Interviewer: The target is a hemerythrin-like metal-binding protein from Rhodospirillales: MIPRHAVIRWGEALLLGVGFVDHDHCEAVEMINRLAAATPPERLELTRTFTRHCVEHFAREEAMMVKTGFFALDPHRDEHRRVIAELEDVIRALEAGETCDEYFAVDLPQWFLEHRATMDYVTSGYALDHGWTE

The starting binder is a nanobody, numbered sequentially rather than by an antibody scheme: QWQLVESGGGLVQAGGSLRLSCTASGFERDARFMGWYRQTAGNEREWVALIFKGGITYYADSVKGRFTISRDNAKNTVYLQMNSLKPEDTAVYYCTAGGLQDYVEYEEYWGQGTPVTVSS

Here is the predicted structure of the unmutated complex.
């Protein structure tokens, strides 16, 4: 079932304190909510747009991890690669006529919230503690 | 003051199992994550598994489905259950903890390592 309303509520509780991260995350949440509410014909182009956003965001975040010397860079970057590969698989499924309902309604929102609460939280906190200035 | 001590390594045949333990002293409840890395001779350490404060876990692709990380907060101990072991799992396994929140420090801590040898 496609939900009728936002699956993630953006707000101050999601902020991590790094300007570009918070900005990119706000845009990601808007896209995730749009995808969860989208009809199947809308999903292909929206997923392509979301994937491009993720690639650009991950590149900025990974550059921050390198510059600050974040010791857990590898697991974070590996998760980024996994998610991009997953999104590309979803794009192929949509091109083949599948609707991917559970992915958009459950899996993607859950991944975002967990990723933000775990890897992004520590990455942003580490960066701020190690001299990162937006 | 902050120490991680690993145990449970050894020699095991391919297909076998081992359980690694790592006990932390000086960590009360503020570590954001704990985990395991491993290192083969002449190579960089590679991550194996992480467990975060809320119980969310991550695994490297090479170990998914075979290894399980768990945490006993009462004992300040993290475990790595390693099943279906392969010769390529041979390495020195290091416990790590990171993201400590006391005084806003995100320091990394490492144990001294426990060797695991998986014979073919």
């Amino acid at each position: 079932m496609i939900p009728r309303h936002a699956v993630i509520r953006w707000g101050e509780a999601l902020l991590l304190g790094v300007g570009f991260v918070d900005h990119d995350h706000c845009e990601a949440v808007e896209m995730i909510n749009r995808l969860a509410a989208a009809t199947p014909p809308e999903r292909l182009e929206l997923t392509r747009t979301f994937t491009r956003h993720c690639v650009e965001h991950f590149a900025r975040e990974e550059a921050m991890m390198v510059k600050t010397g974040f010791f857990a860079l590898d697991p974070h970057r590996d998760e980024h690669r996994r998610v991009i590969a997953e999104l590309e698989d979803v794009i192929r499924a949509l091109e083949a006529g599948e609707t991917c309902d559970e992915y958009f309604a459950v899996d993607l929102p859950q991944w975002f919230l967990e990723h933000r609460a775990t890897m992004d939280y520590v990455t942003s906190g580490y960066a701020l503690d190690h001299g990162w200035t937006e | 003051q902050w120490q991680l001590v690993e145990s449970g390594g050894g020699l095991v045949q391919a297909g076998g199992s081992l359980r690694l333990s790592c006990t932390a002293s000086g960590f009360e409840r503020d570590a954001r994550f704990m985990g395991w890395y491993r290192q083969t001779a002449g190579n960089e350490r590679e991550w194996v598994a992480l467990i975060f404060k809320g119980g969310i876990t991550y695994y490297a692709d090479s170990v998914k489905g075979r290894f399980t990380i768990s945490r006993d907060n009462a004992k300040n101990t993290v475990y790595l259950q390693m099943n279906s072991l392969k010769p390529e799992d041979t390495a020195v396994y290091y416990c790590t903890a990171g993201g400590l929140q006391d005084y806003v420090e995100y320091e990394e801590y490492w144990g001294q390592g426990t060797p695991v040898t998986v014979s073919s």

Where do they meet?

Designer: On a mostly helical surface. The target's Phe71, Pro75, Met119, Tyr121 and Val122 offer nonpolar patches among acidic residues such as Asp78, Glu79 and Asp129. The binder uses all three CDR loops, plus framework Trp47. All structures and outcomes here are computed predictions, untested by experiment.

Interviewer: What does Tyr106→Arg do in the binder's CDR3?

Designer: It is predicted to be tolerated, without a gain, so the starting design stays. Tyrosine rests against the target's Val122, Tyr126 and Asp129, with a backbone hydrogen bond to Asp129. Arginine trades these for contact with the target's His130, suggesting some freedom at this position.

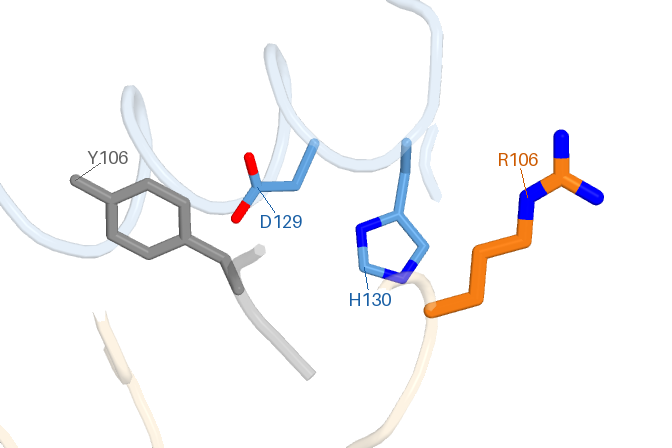
Tyr106→Arg near target Asp129 and His130, with the old side chain gray, the new one orange and target residues blue. These views use one predicted model apiece and draw its polar contacts as dashes; a bond that most other predictions lack is treated as absent in the text.

Interviewer: And Phe33→Tyr in CDR1?

Designer: That is a large predicted loss. Phenylalanine lies against the target's Phe71 and Val122, whereas the tyrosine candidate cannot be placed reliably. A hydroxyl may be costly to bury between nonpolar side chains.

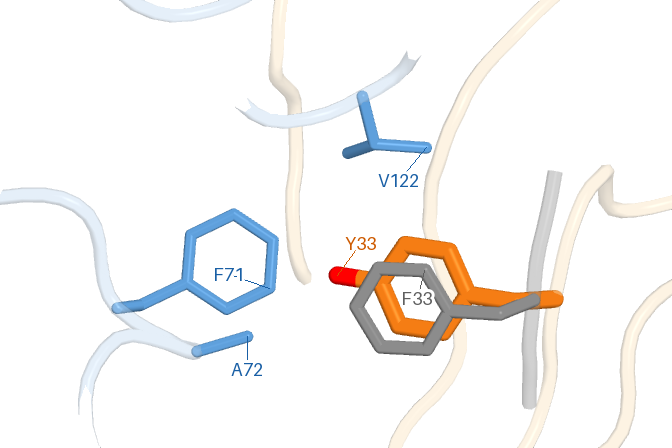
Phe33→Tyr overlaid on the earlier pose, with target Phe71, Ala72 and Val122.

Interviewer: How does Tyr58→Gln fare in CDR2?

Designer: It is far less likely to bind, by the model. Tyrosine contacts the target's Glu79, Thr118 and Met119 and hydrogen-bonds to Thr118. With glutamine, no dependable binding arrangement emerges. An amide can form hydrogen bonds, but probably cannot replace the ring's broad surface.

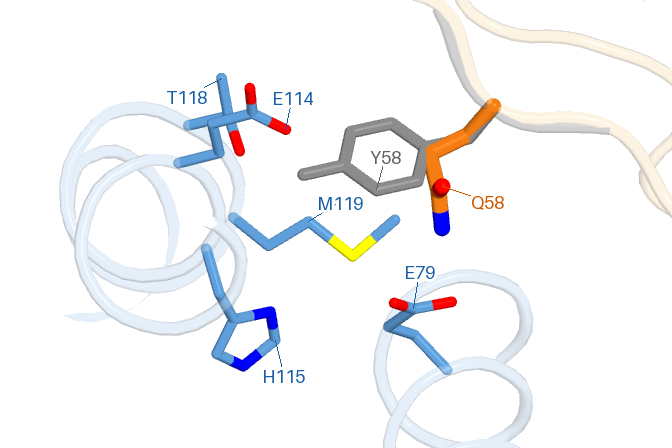
Tyr58→Gln overlaid on the earlier pose, with target Glu79, Thr118 and Met119.

Interviewer: What about Tyr58→Asn?

Designer: It is predicted to be severely damaging. The binder's placement is again uncertain, and this shorter amide presumably cannot span the target surface from Glu79 to Met119 as tyrosine does.

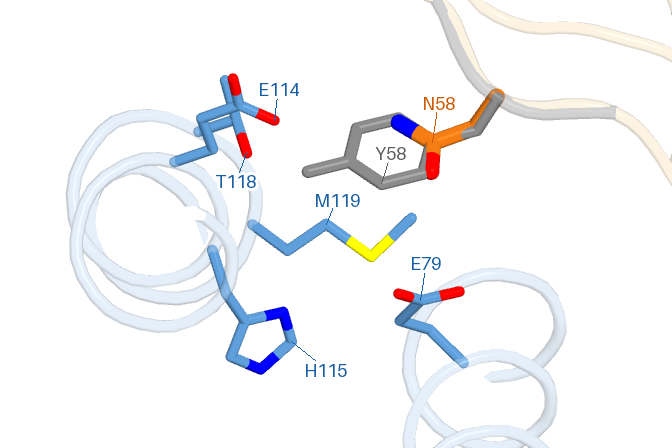
Tyr58→Asn overlaid on the earlier pose, with target Glu79, Thr118 and Met119.

Interviewer: What happens with Tyr103→Arg in CDR3?

Designer: It is predicted to be advantageous, and this becomes the best design so far, on which the next candidates build. Neither residue holds a steady contact with the target here, so contacts don't explain the gain. Positive charge might suit the acidic surface, but that is an inference.

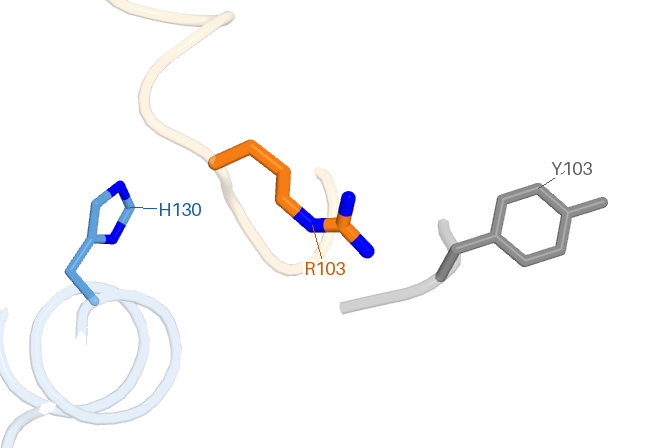
Tyr103→Arg, shown with target His130.

Interviewer: And Glu108→Gln, in the same loop?

Designer: The prediction is essentially unchanged, so glutamate stays. In this design it has no consistent partner, while glutamine leans on the target's Phe71 without evident benefit.

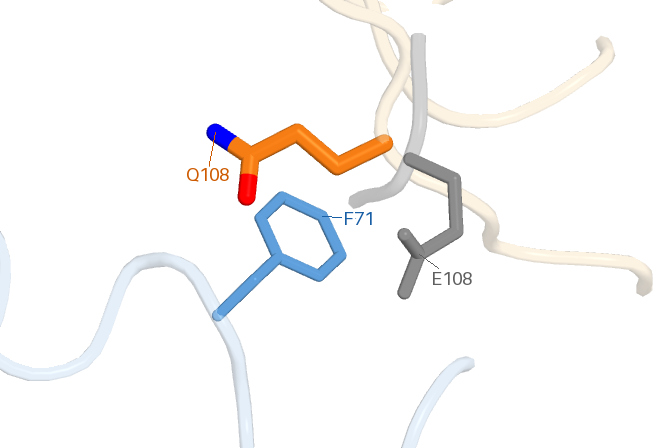
Glu108→Gln, shown with target Phe71.

Interviewer: How about Arg32→Trp in CDR1?

Designer: It is predicted to be tolerated but no better, and is not kept. Both side chains lie against the target's Tyr121 and Val122, though only arginine hydrogen-bonds to Tyr121. The large ring may compensate for that bond.

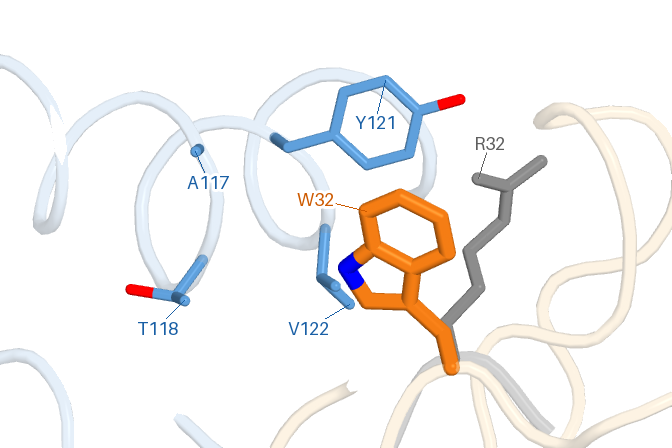
Arg32→Trp, shown with target Tyr121 and Val122.

Interviewer: What does Thr96→Gln do at the base of CDR3?

Designer: It brings a large predicted loss. Either residue only grazes the target's Phe71. Elsewhere, binder Tyr106 gains contact with target Asp129, but binder Arg32 loses its hydrogen bond to Tyr121, and binder Phe52 leaves Met119. The longer side chain may disturb how the loops sit.

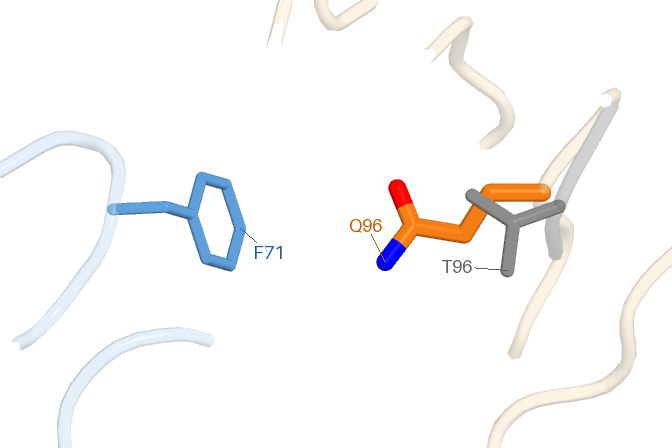
Thr96→Gln, shown with target Phe71.

Interviewer: And Tyr58→Val?

Designer: By the model, this candidate is much less likely to bind. Valine still touches the target's Met119 but gives up Glu79 and Thr118, including the hydrogen bond. Nonpolar character alone seems insufficient.

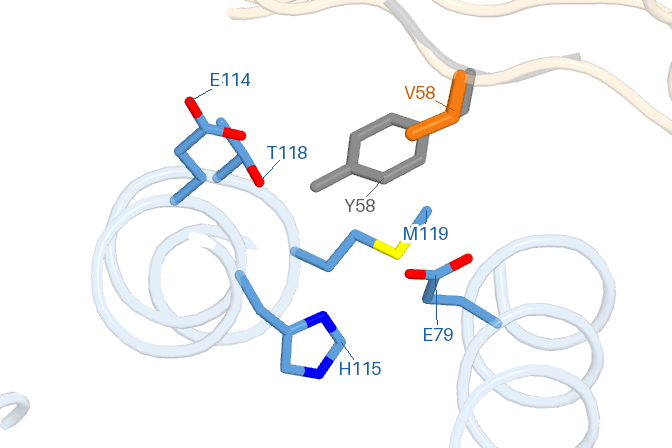
Tyr58→Val, shown with target Glu79, Thr118 and Met119.

Interviewer: What comes of Phe52→Tyr in CDR2?

Designer: A predicted loss. Both rings meet the target's Thr118, Met119 and Val122, so the contacts don't account for it. Possibly the hydroxyl is poorly accommodated on this largely nonpolar patch.

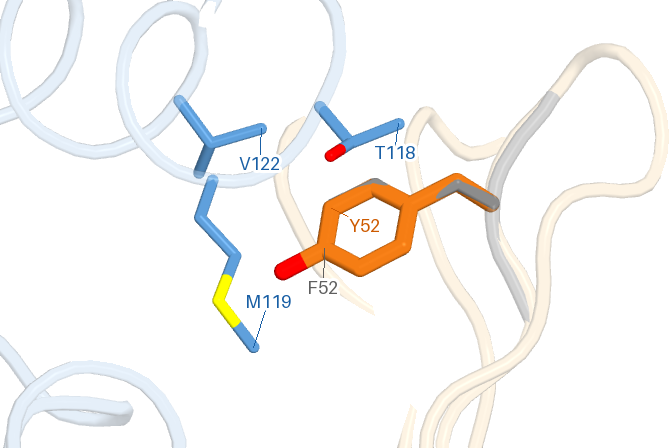
Phe52→Tyr, shown with target Thr118, Met119 and Val122.

Interviewer: How does Phe33→Pro fare?

Designer: It is predicted to be highly damaging. Phenylalanine sits against the target's Val122, which proline merely brushes. Binder Arg32 also loses its packing and hydrogen bond with target Tyr121. Binder Arg103 gains a hydrogen bond to the backbone of target Leu16, and binder Tyr106 reaches Phe71, but these apparently cannot compensate. Proline removes the aromatic surface and may also distort CDR1.

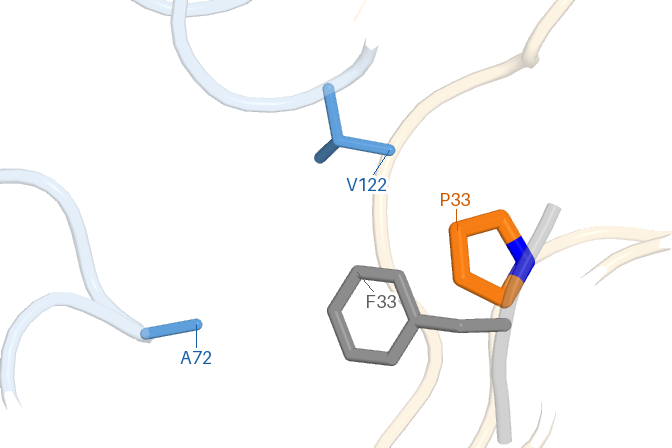
Phe33→Pro, shown with target Ala72 and Val122.

Interviewer: And Phe52→Ser?

Designer: The predicted loss is large. The ring that covers the target's Thr118, Met119 and Val122 is gone, and the model finds no convincing complex. Together with the tyrosine result, this suggests a need for both bulk and nonpolar character.

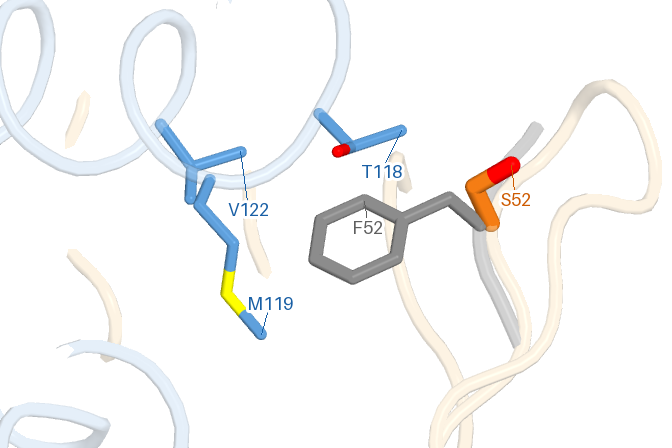
Phe52→Ser overlaid on the earlier pose, with target Thr118, Met119 and Val122.

Interviewer: What about Tyr58→Ser?

Designer: That is predicted to be strongly damaging, with no reliable placement of the binder. Serine keeps a hydroxyl, but is probably too short to bring it to the target's Thr118. The replacements here all suggest that tyrosine's combination of reach, ring and hydroxyl matters.

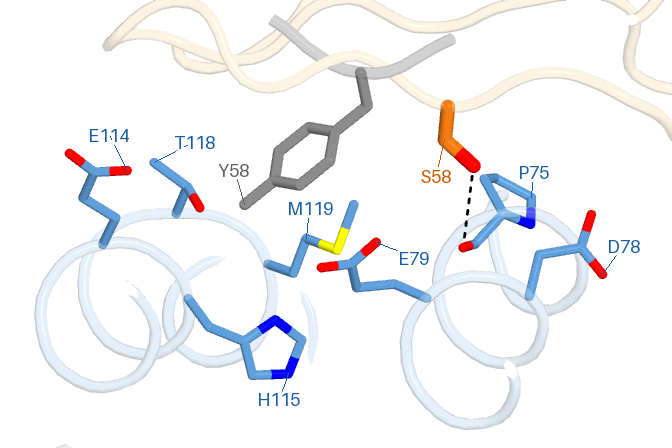
Tyr58→Ser, shown with target Glu79, Thr118 and Met119.

Interviewer: What does Glu107→Tyr do in CDR3?

Designer: It is neutral in the prediction and is not carried forward. Neither residue steadily engages the target. Elsewhere, binder Leu100 gains target Tyr121 and Gly125, and binder Tyr106 gains Phe71. Meanwhile binder Arg32 loses its hydrogen bond to Tyr121, and binder Phe52 loses Val122. These shifts may cancel.

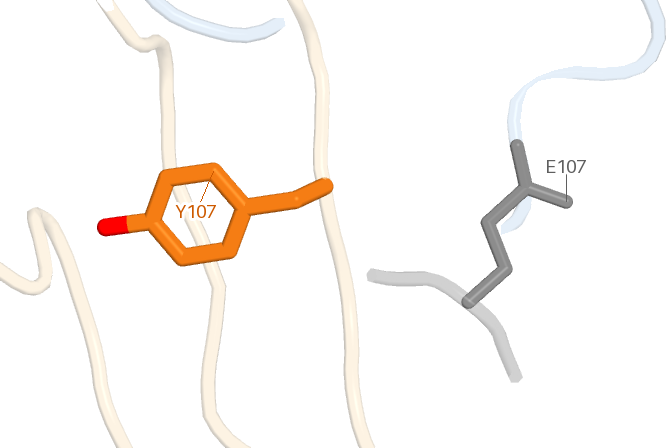
Glu107→Tyr, with no target residue close enough to draw.

Interviewer: And Gln101→Arg, also in CDR3?

Designer: It is about as likely to bind, by the model, so glutamine stays. Arginine reaches the target's Tyr121, where glutamine has no lasting contact, but binder Arg32 loses its hydrogen bond to that residue. Extra positive charge does not appear to help everywhere.

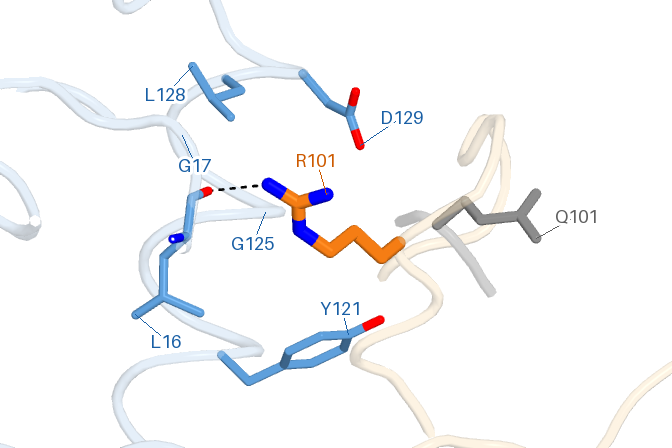
Gln101→Arg, shown with target Leu16, Tyr121, Gly125 and Asp129.

Interviewer: How about Leu50→Tyr in CDR2?

Designer: It gives a large predicted loss. Leucine rests on the target's Pro75, while the tyrosine candidate has no trustworthy bound position. The bigger, more polar side chain may not fit there.

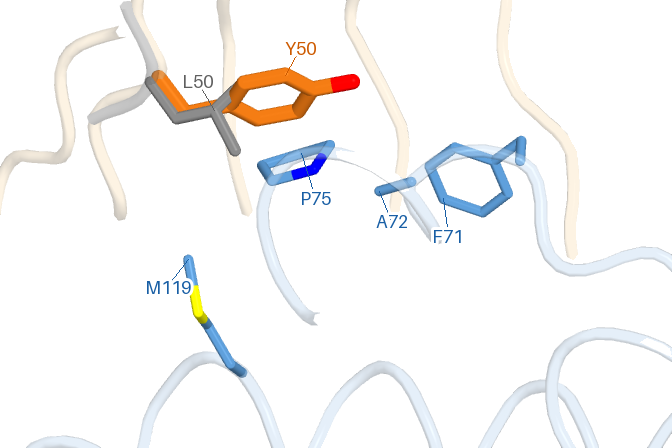
Leu50→Tyr, shown with target Phe71, Ala72, Pro75 and Met119.

Interviewer: What happens with Gly98→Val in CDR3?

Designer: It is a predicted gain, and joins Arg103 in the best design so far. Glycine makes no stable contact, whereas valine settles against the target's Phe71. Further along the loop, binder Leu100 gains target Tyr121 and Gly125, and binder Asp102 forms a backbone hydrogen bond to Tyr121. Valine plausibly adds nonpolar surface while restraining the loop.

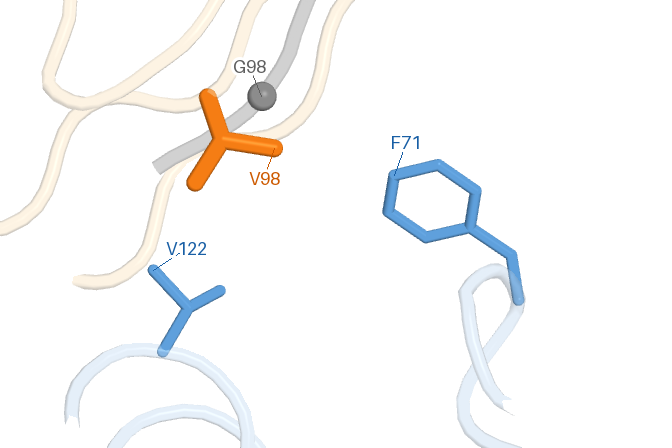
Gly98→Val, shown with target Phe71 and Val122.

Interviewer: What does Glu108→Gln do on this background?

Designer: Here it is predicted to be damaging, so it is dropped. Both residues touch the target's Phe71. Binder Phe33 gains target Ala72 and binder Tyr106 gains Gly125. However, the binder's framework Tyr37 loses its packing on Phe71 and its hydrogen bond to that residue's backbone, and binder Leu100 leaves Tyr121. The same mutation is neutral without Val98, so its effect seems to depend on the surrounding contacts.

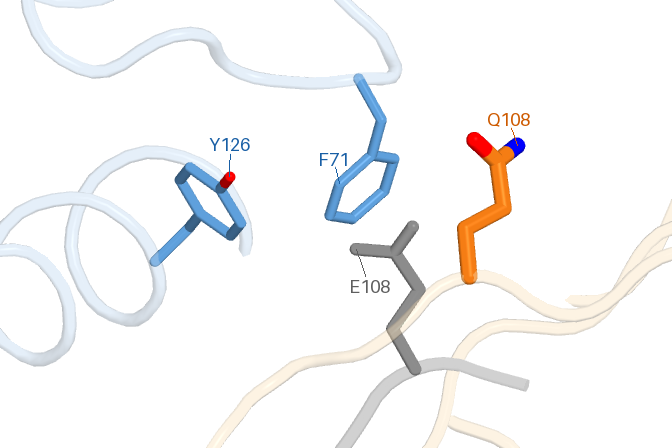
Glu108→Gln, shown with target Phe71 and Tyr126.

Interviewer: Which design comes out best overall?

Designer: Gly98→Val + Tyr103→Arg, which by the model is far more likely to bind than the start and has a confidently predicted interface: QWQLVESGGGLVQAGGSLRLSCTASGFERDARFMGWYRQTAGNEREWVALIFKGGITYYADSVKGRFTISRDNAKNTVYLQMNSLKPEDTAVYYCTAVGLQDRVEYEEYWGQGTPVTVSS

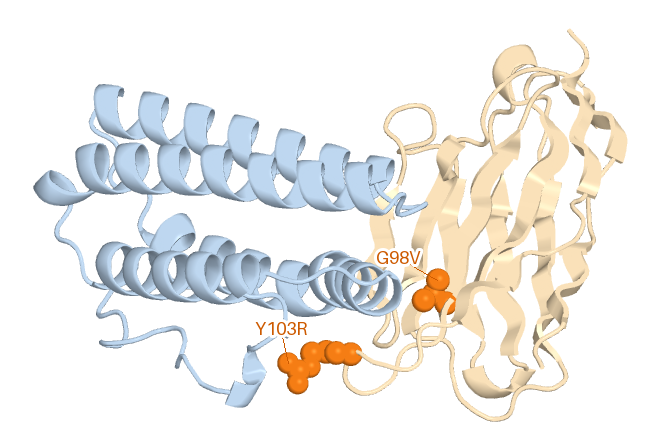
The whole final complex, with the target pale blue, the binder pale orange, and Gly98→Val + Tyr103→Arg as orange spheres.

Interviewer: What does this target want from a binder?

Designer: The predictions favor a closely fitted, largely aromatic core. That means binder Phe33 against target Phe71 and Val122, Phe52 over Thr118, Met119 and Val122, Tyr58 hydrogen-bonded to Thr118, and Leu50 on Pro75. Binder Trp47 hydrogen-bonds to target Asp78, though no mutation probes its importance.

In CDR3, they favor a small hydrophobic valine at 98 and, alongside it, glutamate at 108, both against the target's Phe71. They also favor arginine at 103, which in the final complex touches target Leu16 and Tyr121 and hydrogen-bonds to the backbone of Leu15. Binder positions 32, 101, 106 and 107 each tolerate the replacement tried.

They disfavor tyrosine at binder positions 33, 50 and 52, removing the aromatic rings at 33, 52 or 58, and lengthening Thr96 to glutamine. Overall, the predictions favor preserving the core and refining CDR3 around it.